How does an antibody hold a surface where greasy and charged side chains sit side by side? Our site, on an ABM domain-containing protein from Phaeosphaeriaceae, mixes methionine, phenylalanine and alanine with glutamate and lysine, spread over helices, a loop and a strand.

Here is the target: MAASATPQAAITTSVHVKVIVDPVNTAAFLAALKRAQTVVTALPESVSWELYHKPEAPGEFRYTENWNASLEWIMAAAAENEACQEYFATTEKMLIKPREMEVWTRMDGDGWVVLKE

And here is the starting antibody Fv: VH: DVQLQESGPSLVKPSQTLSLTCSVTGDSITSGWWSWIRKFPGNRLEYMGYVNSDGGLNYNPSLKSRISITRDTSKNQYYLDLNSVTTEDTATYYCANQAPDYWGQGTLVTVSA VL: DIVLTQSPATLSVTPGNSVSLSCRASQSILFNLHWYQQKSHESPRLLIKAALRRASGIPSRFSGSGSGTDFTLSINSVETEDFGMYFCQQETADSSTFGGGTKLEIK

Backbone model:
């Protein structure tokens, strides 16, 4: 159960994934993504999770996952997790091009993290 | 459940255009992306390019001046044209879906005078 | 261009033993590496996607590990049907390249 109420939760890895689906698949894609999101965010190492879209570019999405874990741990956990496996298998044919992943480290010191109440 | 089958000539003369067809059954080429890959003598594989579900293209930069990938969604087929071939283009040509998960049987194309 | 170097070029093994095949990238590709098997007179078959994820129907004796520039395909307790060629492939949004292959043969 992720019970973090403060910005002090450590984030060692931020994963940003861009996906572009055929717009006719949007509802099915979001349903599959929601199932994966639910399982992922239940993990104690998951700190936060957000989904973004571009209204002018239907089918284009970006989701960000902030983790208190190494990238290696995250990728191994995803490879073994049935909900993640189902998400990849279900959504692969919905994409019009390969997924793009970026990996970042959050700067936690010196007041760079500000959460408003 | 997805089947891909290459077809086209097995012999092409230098300077001509190599043209191949991939016929797809068990899935629609309007879903996902669809690739051409070739295997040279000596077991070297080269990714040539793909066409995606909305007709978008991605080509290997080394082939960009010579390659064309097109499709006919009504026939569920996509095509490879490789212009100005030389004997170095002799290879087994495969069509494949996506990244790739399923491959065709491959067709050997020999380029010789 | 991202170059993938596979080693060894040939690996001889007695069935029942375990082996590891190496693929090294000339620059970091994170986890964007796939492994394929190609037996004589057959088309390639996807084994491992995204460095770690075993493809559907692939026996659990196959596993992938590594990230960045160094990747490994492991085969625990090699079976006679496992002999053949193994290729790694990197795939980014802009490019895709294959390694030169490792031949796995009976000792």

Every structure and outcome here is computed, and no binding has been measured. Antibody residues carry H: or L: for heavy or light chain, numbered sequentially along each; target residues have no prefix.

In the starting model, H:Trp33 and H:Tyr50 rest against the loop around Pro98, while the light chain covers the helices and strand. Salt bridges join H:Asp27 to Lys93 and L:Lys49 to Glu92. Each mutant is built on, and compared with, the best so far, our working design.

We begin with H:Ser53→Glu + L:Glu91→Leu. The serine, in CDR-H2, grazes Asp22 and Ile96; the glutamate, in CDR-L3, grazes Pro98. Predicted binding is far weaker. The antibody cannot be placed reliably, so we have no new contacts to read, though repulsion between the added glutamate and Asp22 is one possibility.

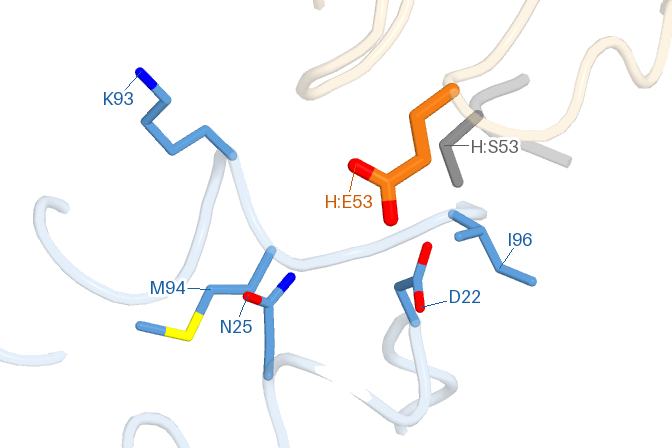
H:Ser53→Glu near Asp22 and Ile96, with the old side chain gray, the new one orange and target residues blue. These views use one predicted model apiece and draw its polar contacts as dashes; the text counts only contacts that most of the models share.

Next comes H:Asp54→Tyr + L:Arg53→Lys. The aspartate brushes Ile96, and the arginine, in CDR-L2, lies against Phe88. This pair is predicted to be very harmful. Again no trustworthy complex emerges, and we cannot say which substitution is responsible.

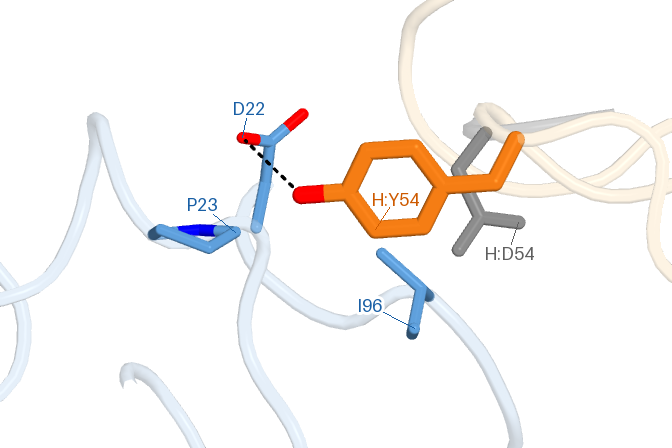
H:Asp54→Tyr, with Asp22, Pro23 and Ile96.

H:Ser53→Arg + L:Arg53→Met replaces the serine near Asp22 and the arginine on Phe88. Predicted affinity decreases. Yet the new arginine touches Ile96 and forms a salt bridge with Asp22, while the methionine meets Ala79 and Phe88. These contacts don't explain the loss, and we keep the starting sequence.

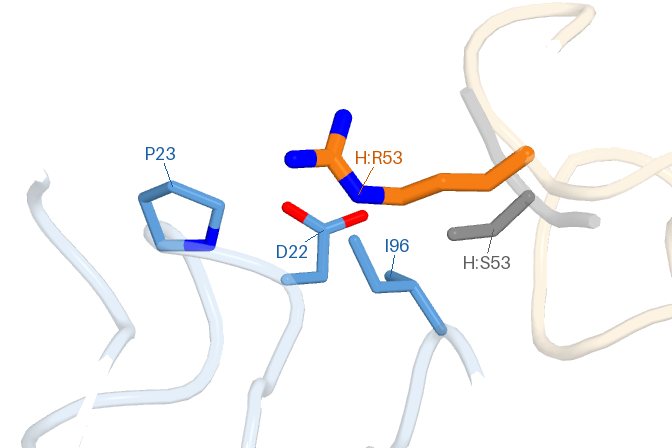
H:Ser53→Arg beside Asp22, Pro23 and Ile96.

Now consider H:Asp54→Asn + L:Ser95→Thr. The aspartate only skims Ile96, and the CDR-L3 serine has no lasting contact with the target. The pair is expected to help, and becomes our working design. Contacts at both positions are unchanged. Removing a negative charge in the neighbourhood of Asp22 might matter, but that is conjecture.

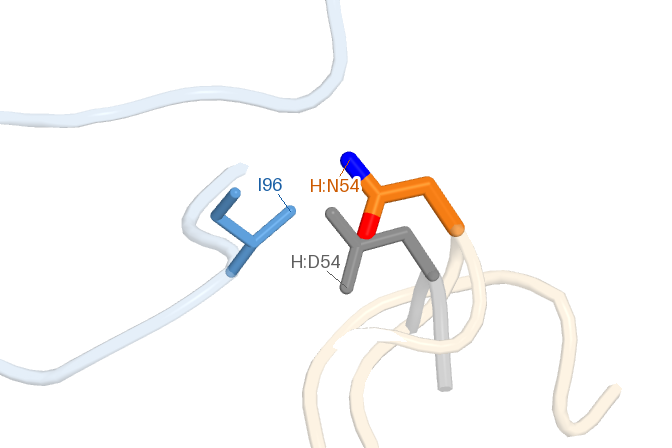
H:Asp54→Asn next to Ile96.

In H:Ser53→Thr + L:Asp94→Tyr, we replace a serine that now hydrogen-bonds to Asp22 and a CDR-L3 aspartate that pairs with Lys97. Predicted binding is weaker. Threonine touches Asp22 without the hydrogen bond, and tyrosine finds no stable partner. Either lost polar interaction could account for the result.

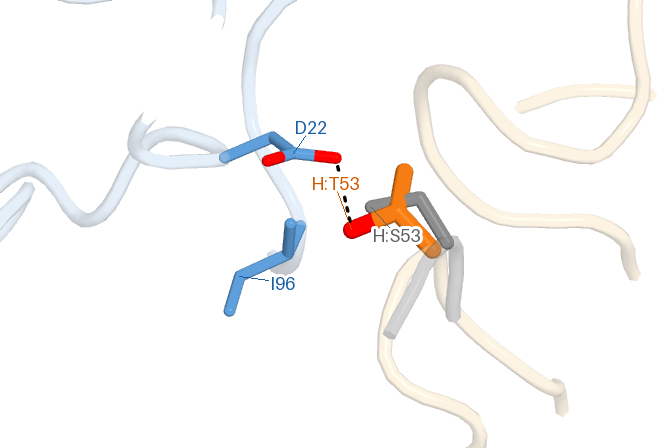
H:Ser53→Thr, with Asp22 and Ile96.

Over at the strand, take L:Leu30→Val + L:Thr92→Asn. The CDR-L1 leucine sits on Met101 and Val103, and the CDR-L3 threonine just reaches Pro98. Predicted affinity increases, so both go forward. Valine nestles against Leu71, Met101, Glu102 and Val103. The new asparagine hydrogen-bonds to the backbone of Met101, and nearby L:Asn32 gains a bond to the backbone of Arg99. Amides suit exposed backbone, and the light chain probably settles more snugly, though we cannot divide the credit.

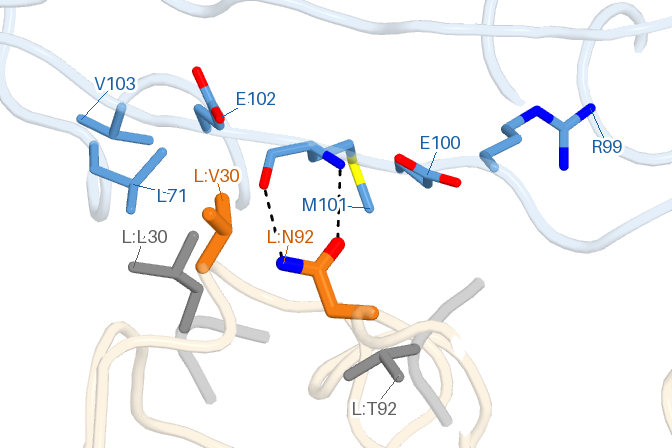
L:Leu30→Val + L:Thr92→Asn, with Leu71 and the stretch from Arg99 to Val103.

L:Arg53→Trp changes only the arginine lying on Phe88. It is predicted to be helpful, and joins the working design. The indole spans Ala78, Ala79, Gln85 and Phe88, and L:Phe31 now reaches Phe88 too. A broad, flat ring likely covers this largely nonpolar helical patch better than a flexible, charged chain does.

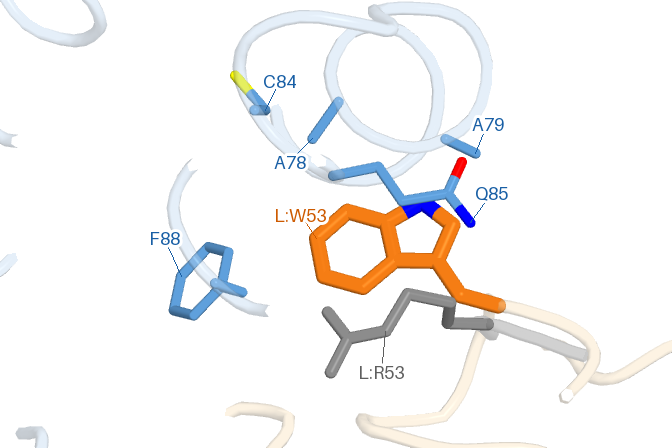
L:Arg53→Trp among Ala78, Ala79, Cys84, Gln85 and Phe88.

What about L:Glu91→Asp? This glutamate touches Pro98 and sits near the like charge of Glu92. Shortening it is predicted to be harmless, but brings no gain, so glutamate stays. Aspartate keeps the Pro98 contact and escapes Glu92, but H:Asp101 now lies close to that same target charge. One repulsion may simply replace another.

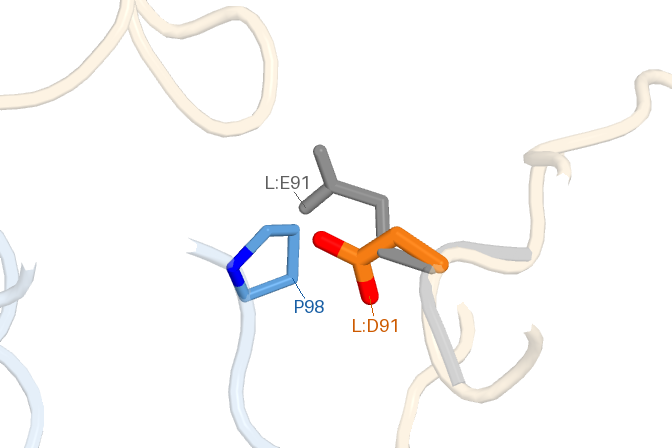
L:Glu91→Asp beside Pro98.

With H:Asn54→Asp + L:Trp53→Arg, we exchange the asparagine skimming Ile96 and the tryptophan on the helices. The combination is expected to hurt. Aspartate skims Ile96 just as asparagine does, while arginine makes only glancing contact with Gln85 and Phe88. Since we have seen the tryptophan tested alone, losing its coverage is the likelier cause.

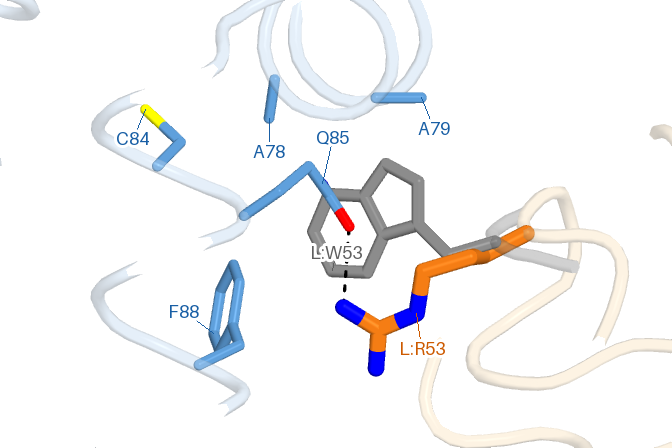
L:Trp53→Arg, with Ala78, Ala79, Gln85 and Phe88.

Turn to H:Asn52→Gln + L:Leu52→Ile. The CDR-H2 asparagine touches Ile96 and hydrogen-bonds to its backbone; the CDR-L2 leucine rests on Met75 and Ala79. Predicted binding is stronger, and we keep both. Glutamine still touches Ile96 but gives up the hydrogen bond, and the salt bridge from L:Asp94 to Lys97 goes too. In return, isoleucine adds Ala78, L:Trp53 adds Cys84, and H:Trp33 adds Glu92. Better packing seems to outweigh the polar losses, whichever substitution drives it.

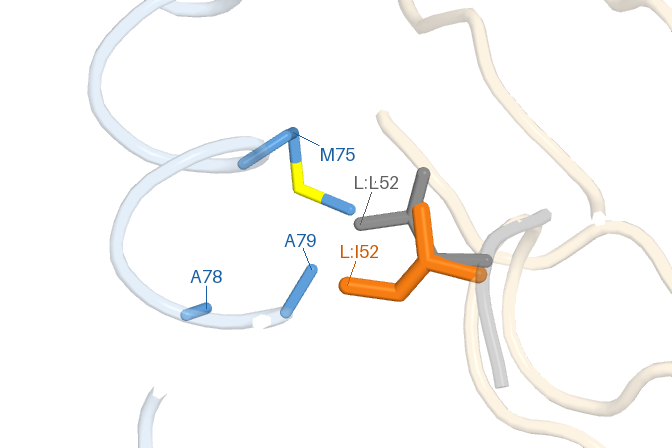
L:Leu52→Ile near Met75, Ala78 and Ala79.

H:Gly32→Tyr alters a CDR-H1 glycine in faint contact with Lys93, Leu95 and Ile96. Here predicted affinity decreases. Tyrosine leans on Lys93, but H:Gln98 loses that lysine and H:Trp33 loses Glu92. The ring may be making room for itself at its neighbours' expense.

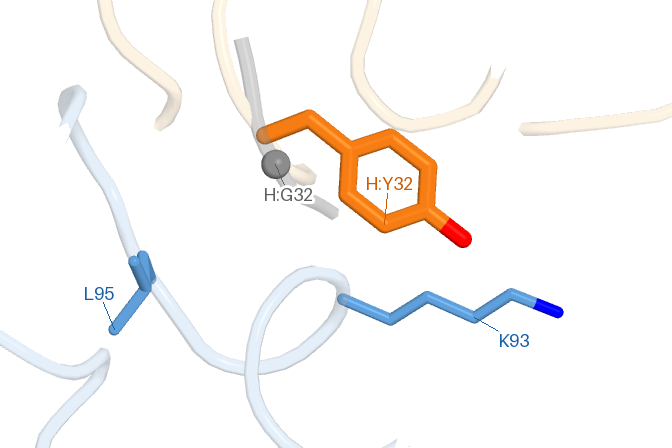
H:Gly32→Tyr, with Lys93 and Leu95.

In H:Trp33→Tyr + L:Trp53→Arg, the heavy-chain tryptophan covers Glu92 and Leu95 through Pro98, and the light-chain one covers Ala78, Cys84, Gln85 and Phe88. The mutant is predicted to be harmful. Tyrosine no longer reaches Glu92 or Leu95. Arginine keeps only Phe88 from its patch, though it adds a salt bridge to Glu92. That bridge apparently cannot repay the lost packing.

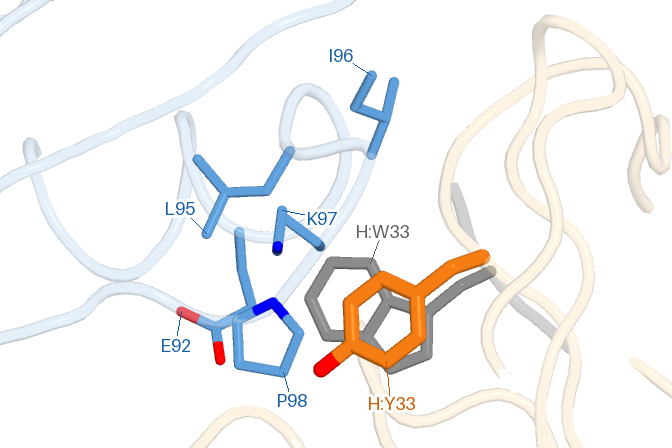
H:Trp33→Tyr alongside Glu92 and the loop from Leu95 to Pro98.

In CDR-H3, H:Gln98→Tyr replaces a glutamine resting on Lys93. Predicted affinity is essentially unchanged, and we retain glutamine. Tyrosine touches both Glu92 and Lys93, H:Gly32 gains a backbone hydrogen bond to Lys93, and L:Asp94 pairs with Lys97 again. Why these additions bring no benefit is unclear from the contacts.

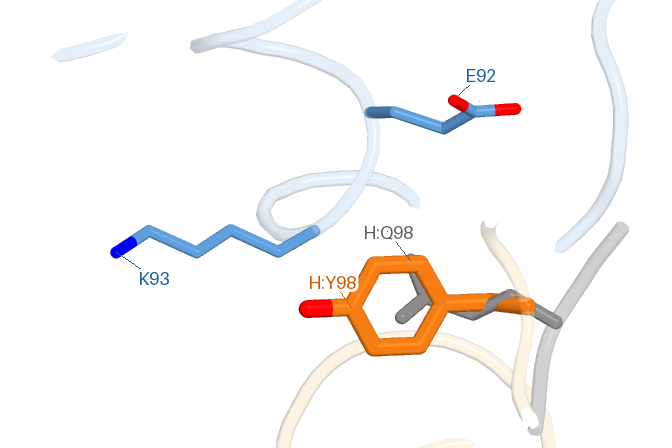
H:Gln98→Tyr beside Glu92 and Lys93.

Now take L:Val30→Leu + L:Trp53→Arg. The valine contacts Leu71 and Met101 through Val103, and the tryptophan occupies its helical patch. Predicted binding is much weaker. Leucine misses Glu102, arginine scarcely reaches Gln85 and Phe88, and the heavy chain loses contacts with Asp22, Glu92 and Lys93. Together, these light-chain substitutions may shift how the whole antibody sits.

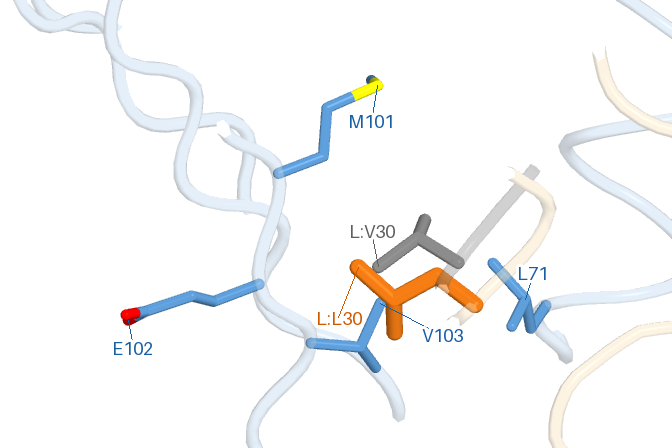
L:Val30→Leu, with Leu71, Met101, Glu102 and Val103.

L:Ala50→Phe changes a CDR-L2 alanine that lightly brushes Met75. The substitution is expected to help, and we adopt it. Phenylalanine contacts Phe88, Arg99 and Met101, probably filling space between helix and strand that a methyl group leaves empty.

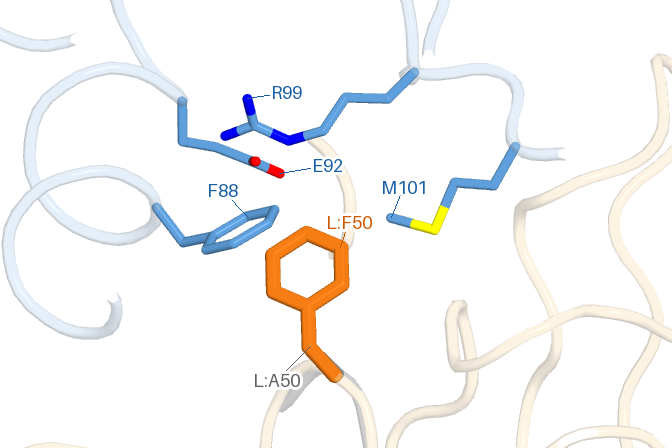
L:Ala50→Phe among Phe88, Glu92, Arg99 and Met101.

That gives us the best design overall: VH: DVQLQESGPSLVKPSQTLSLTCSVTGDSITSGWWSWIRKFPGNRLEYMGYVQSNGGLNYNPSLKSRISITRDTSKNQYYLDLNSVTTEDTATYYCANQAPDYWGQGTLVTVSA VL: DIVLTQSPATLSVTPGNSVSLSCRASQSIVFNLHWYQQKSHESPRLLIKFAIWRASGIPSRFSGSGSGTDFTLSINSVETEDFGMYFCQQENADTSTFGGGTKLEIK

It carries H:Asn52→Gln + H:Asp54→Asn + L:Leu30→Val + L:Ala50→Phe + L:Leu52→Ile + L:Arg53→Trp + L:Thr92→Asn + L:Ser95→Thr. Its predicted binding is far stronger than at the start, and its interface is modelled with confidence.

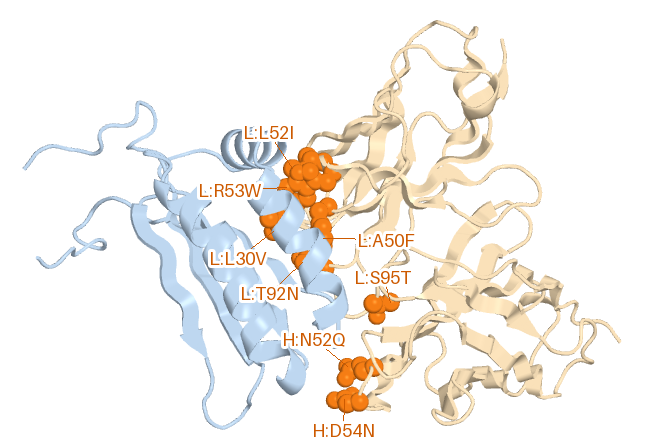
The whole final complex, with the target pale blue, the antibody pale orange and the substituted side chains as orange spheres.

So what does this target want? Most clearly, the predictions favor aromatic rings around Phe88: L:Trp53 and L:Phe50 are each expected to help as single substitutions, and they join L:Phe31 there. They also favor compact, branched side chains at L:Val30 and L:Ile52, and an amide at L:Asn92 to bond with the target backbone, although that evidence comes from paired substitutions.

On the loop, the favored design keeps the broad rings of H:Trp33 and H:Tyr50, with neutral amides at H:Gln52 and H:Asn54. It answers the charges of Lys93 and Glu92 with H:Asp27 and L:Lys49.

The predictions argue against trading L:Trp53 for arginine or putting a bulky ring at H:Gly32. They also suggest leaving H:Ser53 alone, since every mutant replacing it fares worse, albeit always with a second substitution. And an added salt bridge or contact is no guarantee of higher predicted affinity, so always check what the rest of the interface gives up.